Designing a minibinder against CheW

How does a small helical protein grip a surface where oily side chains lie among charged ones? This site on CheW, a bacterial chemotaxis protein, mixes leucine, isoleucine and valine with glutamate and lysine, and any polar group that a binder covers must trade away some of its water. Our structures and outcomes alike are computational predictions, and none has been measured experimentally.

The target sequence: MSKYTVFTIAGEEFGIELGRVVEVMRPQKATPLPKVPYFVDGVINLRGTIIPVMDLRKRLNVKPSSRKERIIVTKMHGEKMGILVDSVTEIIDIDDSQIAPSPSIFKGLKPEYMSGIGKVKKRLIVILSLDNLLTSEEMIMLDERKEELSPEDLS

Our starting binder, with 63 residues and three helices: SQQEPDDLRIGRRLAFIFKYYPDLEYIRGIIRHFFPGKEEQERLFRRFLIEKEKREREEAANQ

Each round makes a change to the working design, meaning the best binder so far, and is judged against it.

Q: Can you tell me whether F34M damages the modelled interface?

A: Yes, binding likely suffers. F34, on the binder's second helix, rests against target Q98, I99, A100, I117, K119 and L124. Methionine yields no reliable binding arrangement, so we can only infer that its flexible chain suits this patch less well. We keep F34.

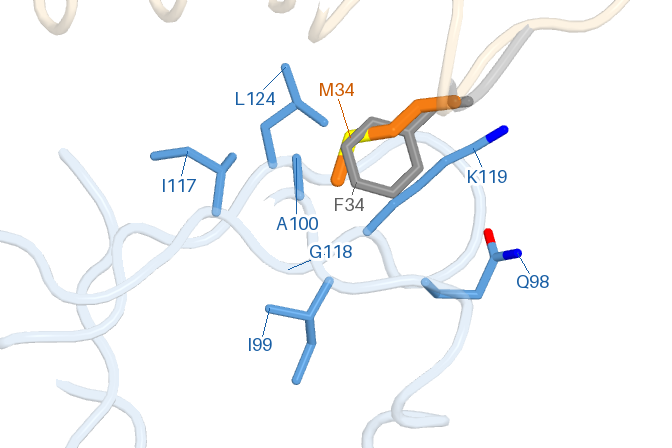
F34M is shown near target A100, I117 and L124, with the old side chain gray, the new one orange and target residues blue. Each close-up shows one of several predicted models, with close polar atoms joined by dashes; only those that persist from model to model count as bonds in the text.

Q: Does predicted binding rise after F34D?

A: No, it is predicted to fall sharply, and again the binder cannot be placed with confidence. Aspartate removes the ring and would bring a charge toward target I99, I117 and L124, which probably offer little compensation for its lost water. F34 stays.

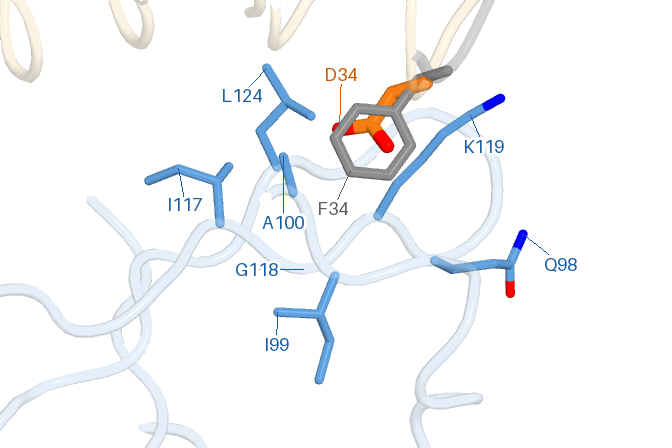
F34D is shown with target I99, I117, K119 and L124.

Q: Tell me plainly, does H33K help or harm modelled binding?

A: It helps, by this estimate. On the second helix, lysine keeps histidine's hydrogen bond to the target's S97 backbone and its contact with A100. Elsewhere, binder Y21 trades target L109 for S102. These contacts do not clearly explain the gain, but K33 joins the working design.

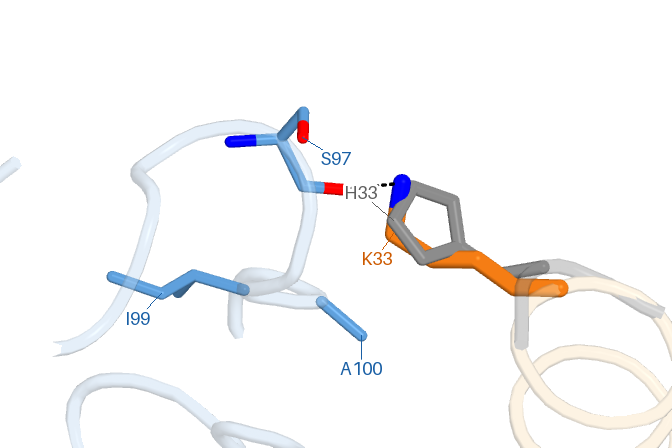
H33K appears beside target S97, I99 and A100.

Q: Does the D6E variant show higher predicted affinity than the working design?

A: No, the prediction is comparable. D6, on the binder's first helix, forms a salt bridge with target K122. The longer glutamate still touches that lysine but loses the bridge, suggesting that this pairing contributes little. We retain D6.

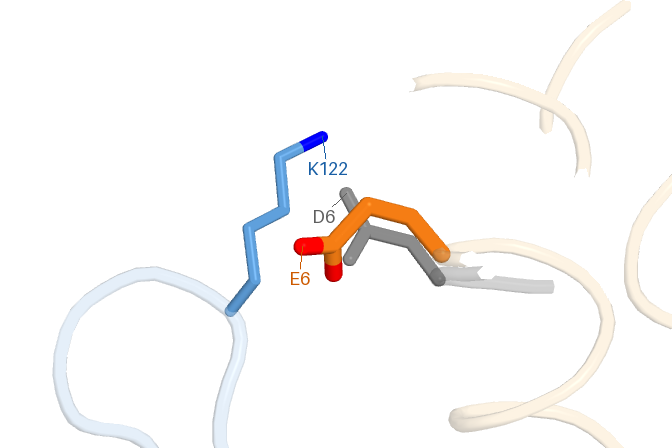
D6E is drawn with target K122.

Q: Would you say F16M damages the modelled interface?

A: No, binding likely holds. The ring on the first helix lies against target E12 and F14, whereas methionine only grazes E12. Other contacts come and go, and new hydrogen bonds from binder R9 and F34 to target K122 and K119, respectively, may compensate. F16 stays.

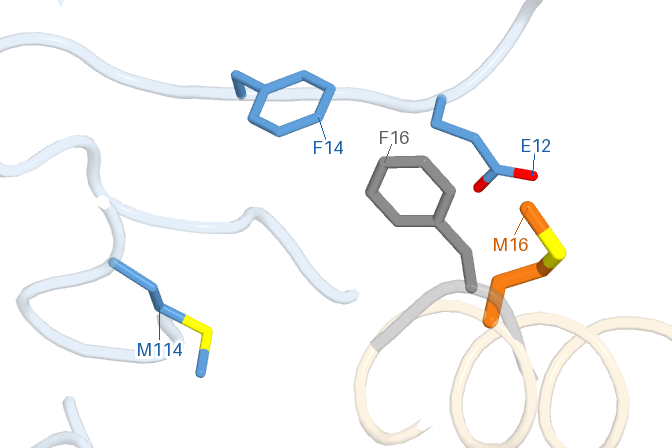
F16M is shown alongside target E12, F14 and M114.

Q: Can you determine whether computed binding rises after R55E?

A: No, the estimate stays flat. R55, on the binder's third helix, only brushes target E12 in the working design, and glutamate finds no lasting partner. Even a charge reversal seems tolerable at this fringe. We leave R55 in place.

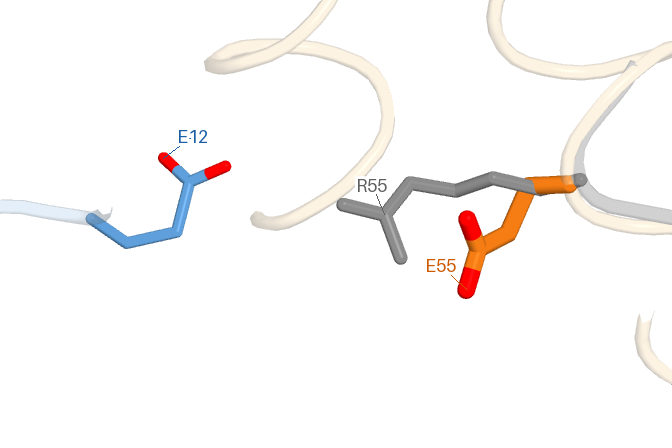
R55E is drawn with target E12.

Q: Put simply, does F34L help or harm predicted binding?

A: It is predicted to help. Leucine keeps the ring's contacts with target Q98, I99, A100 and K119, and its backbone gains a hydrogen bond to K119. It gives up target I117 and L124, but binder I30 now reaches A100 and I117, while binder F35 reaches L124. A compact nonpolar side chain may let its neighbours settle closer. We carry L34 forward.

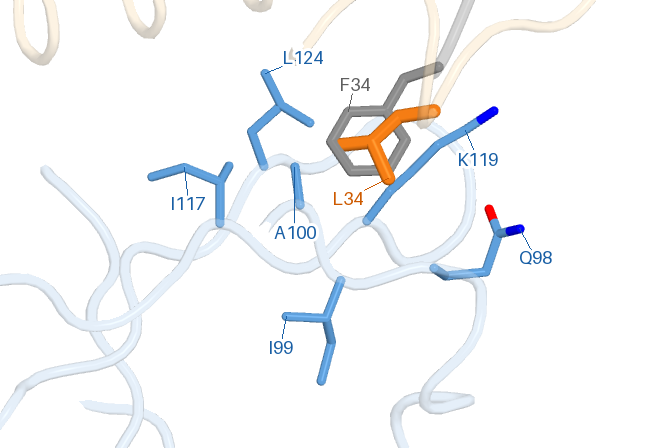
F34L appears among target Q98, I99, A100 and K119.

Q: Does the R13S variant have greater computed affinity than the working design?

A: Yes, the computed affinity is enhanced. Arginine, on the first helix, forms a salt bridge with target E12 and hydrogen bonds to the backbone of target E13 and L124. Serine instead hydrogen bonds to E12 and still touches L124. Meanwhile, binder R9 gains a salt bridge with target E13, although it also nears the like charge of target R123, and binder I10 meets target K122. Perhaps a smaller polar residue lets more of the helix engage. We adopt S13.

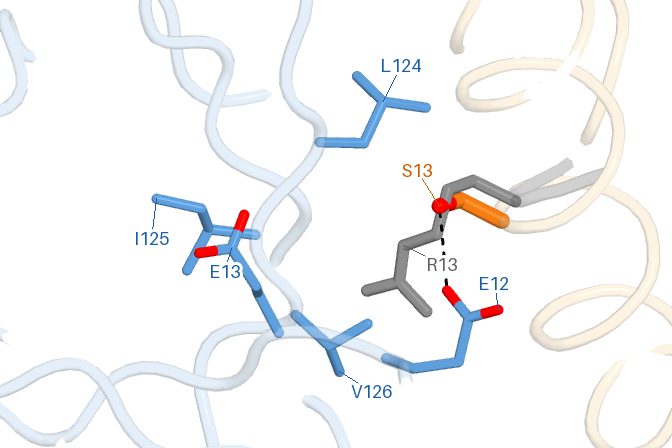
R13S is shown with target E12, E13 and L124.

Q: Can you tell me whether I10V damages the predicted interface?

A: No, binding probably holds. Isoleucine on the first helix touches target K122 and L124, while valine, a carbon smaller, reaches only L124. That nonpolar contact may be enough. I10 remains.

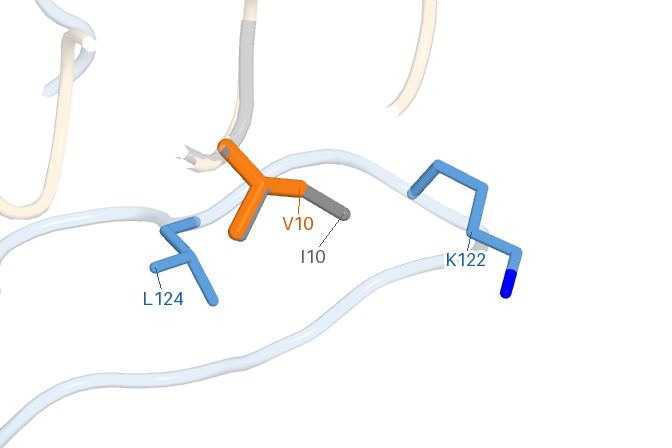
I10V appears beside target K122 and L124.

Q: Does modelled binding go up after F16V?

A: No, it drops steeply in the model. Binder F16 now covers target E12, F14 and M114, and valine keeps only E12. Binder D23 also loses target F106. Since methionine is tolerated in an earlier working design, losing the ring may not be the whole story. Valine is shorter and branches next to the backbone, which may suit this helix poorly. We keep F16.

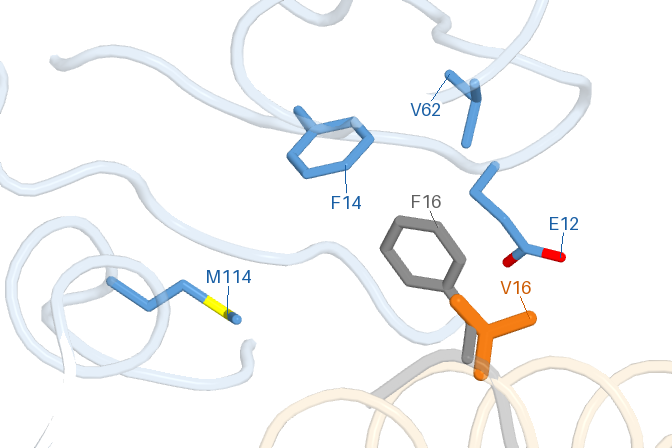
F16V is drawn with target E12, F14, V62 and M114.

Q: Tell me plainly, should we expect L34I to help or harm binding?

A: It harms predicted binding, and badly. Isoleucine preserves the contacts with target Q98 and K119, including the backbone hydrogen bond, but loses I99 and A100. The same atoms branch at a different point, so shape appears to matter as well as oiliness. L34 stays.

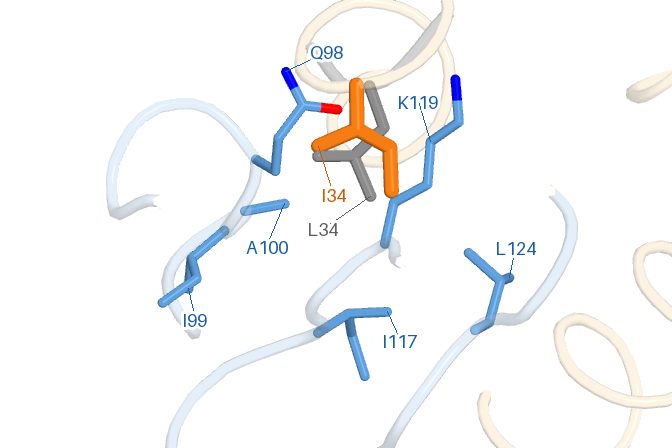
L34I is shown among target Q98, I99, A100 and K119.

Q: Does the S13N variant show enhanced modelled affinity over the working design?

A: No, it comes out comparable in the model. Asparagine, like serine, hydrogen bonds to target E12 and touches target L124. Either modest polar side chain seems to serve, and we continue with S13.

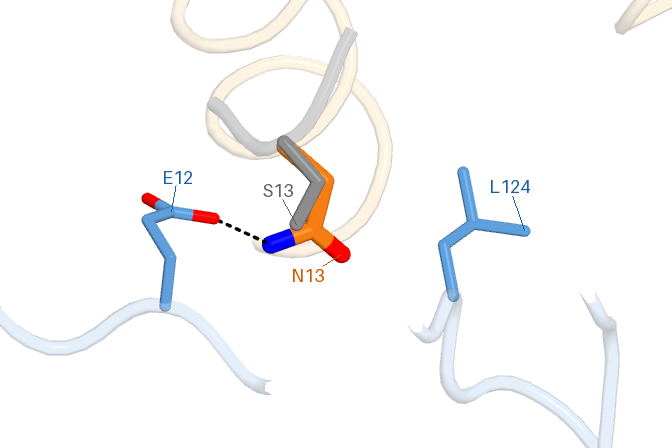
S13N appears with target E12 and L124.

Q: Would you be able to say whether R12H damages the computed interface?

A: No, binding is likely unchanged. Binder R12, on the first helix, scarcely reaches target E12. Histidine makes a hydrogen bond to it, while binder Y21 gains target P111 and binder Y26 loses target S102. The new bond may do little more than replace one to water. We retain R12.

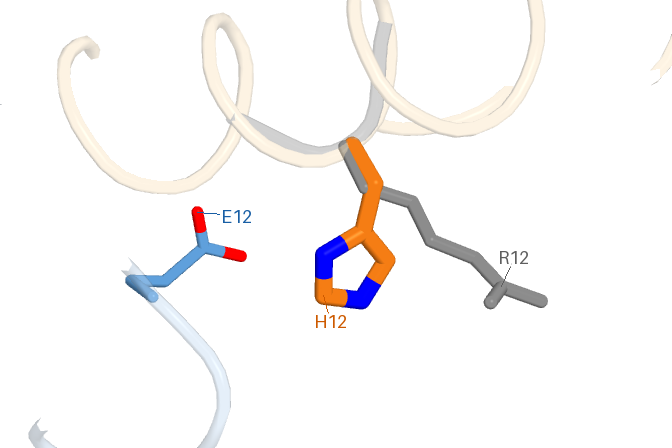
R12H is drawn beside target E12.

Q: Can you work out whether predicted binding rises after D23V?

A: No, the prediction falls a long way. D23, in the loop between the binder's first and second helices, leans on target F106, while valine makes no stable contact. The binder shifts, and its I10, I17 and Y21 lose target L124, M114 and F106, respectively. Aspartate may help shape the turn that positions both helices. D23 stays.

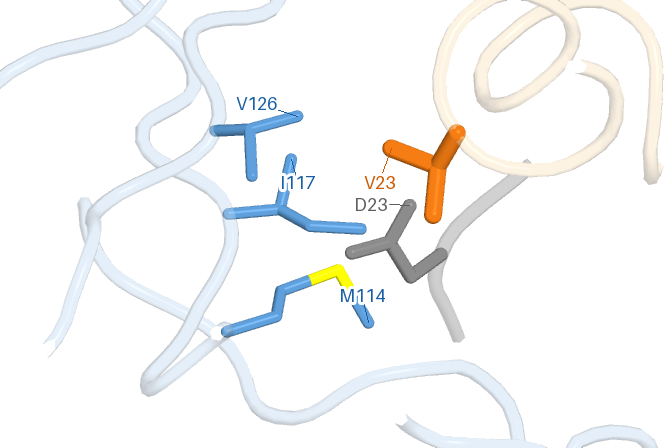
D23V is shown with target M114, I117 and V126, with the old binder laid onto the new pose.

Q: In plain terms, does I10H help or harm computed binding?

A: It is expected to harm it. Histidine still touches target K122 and L124 and adds a hydrogen bond to the K122 backbone. However, binder E40 loses its salt bridge to K122, and binder I17 loses target M114. The polar ring may fit less comfortably than isoleucine or valine. We keep I10.

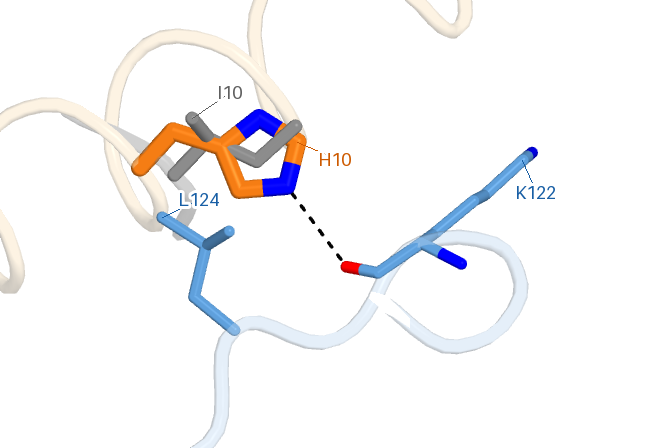
I10H is drawn with target K122 and L124.

Q: Does the N62Q variant exceed the working design in predicted affinity?

A: No, the estimates are similar. At this end of the binder's third helix, neither amide keeps any steady hold on the target, so the extra length presumably has nothing to act on. N62 remains.

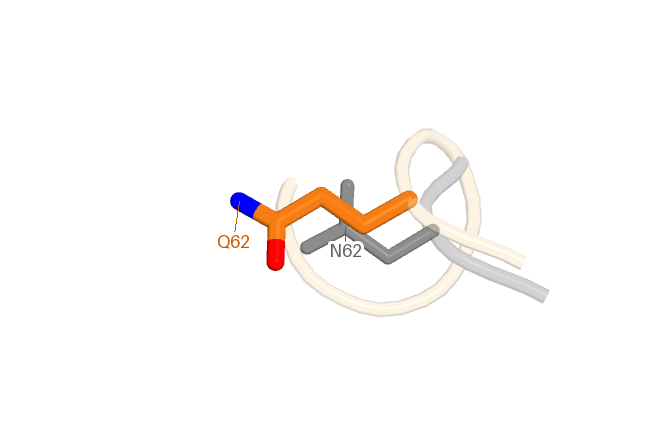
N62Q is shown with no target residue close enough to draw.

The best design overall carries H33K/F34L/R13S. It is predicted to bind far better than the start, and its interface is modelled with confidence.

Its sequence: SQQEPDDLRIGRSLAFIFKYYPDLEYIRGIIRKLFPGKEEQERLFRRFLIEKEKREREEAANQ

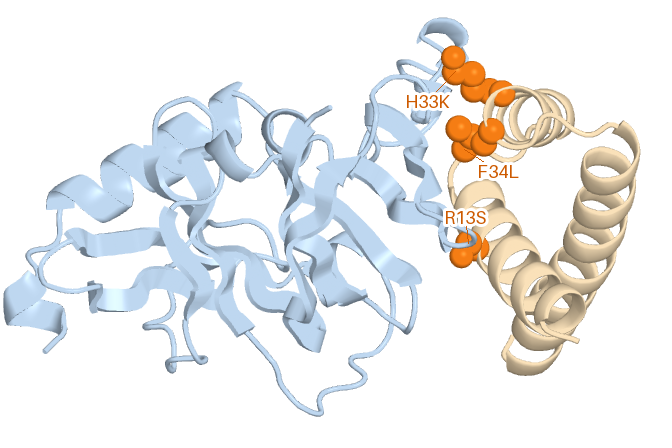
The final complex shows the target in pale blue and the binder in pale orange, with the side chains changed by H33K/F34L/R13S as orange spheres.

So what does CheW want from a binder? Along the first helix, the predictions favor a nonpolar face, with binder I10, L14, F16 and I17 covering target F14, M114, I117, L124 and V126. Binder position 10 suits isoleucine or valine, position 16 a large side chain such as phenylalanine or methionine, and position 13 a modest polar one that hydrogen bonds to target E12. Binder Y20, Y21 and Y26 extend the interface, though no round tests them.

On the binder's second helix, the predictions favor lysine at 33 and leucine at 34, which joins I30 and F35 over the target strands around A100 and K119. They also favor keeping aspartate at loop position 23. The changes tried at binder positions 6, 12, 55 and 62 matter little. The models argue against methionine, aspartate or isoleucine at 34, valine at 16 or 23, and histidine at 10. On this surface they appear to reward a side chain that fits and leaves its neighbours room, more than one that simply adds a hydrogen bond.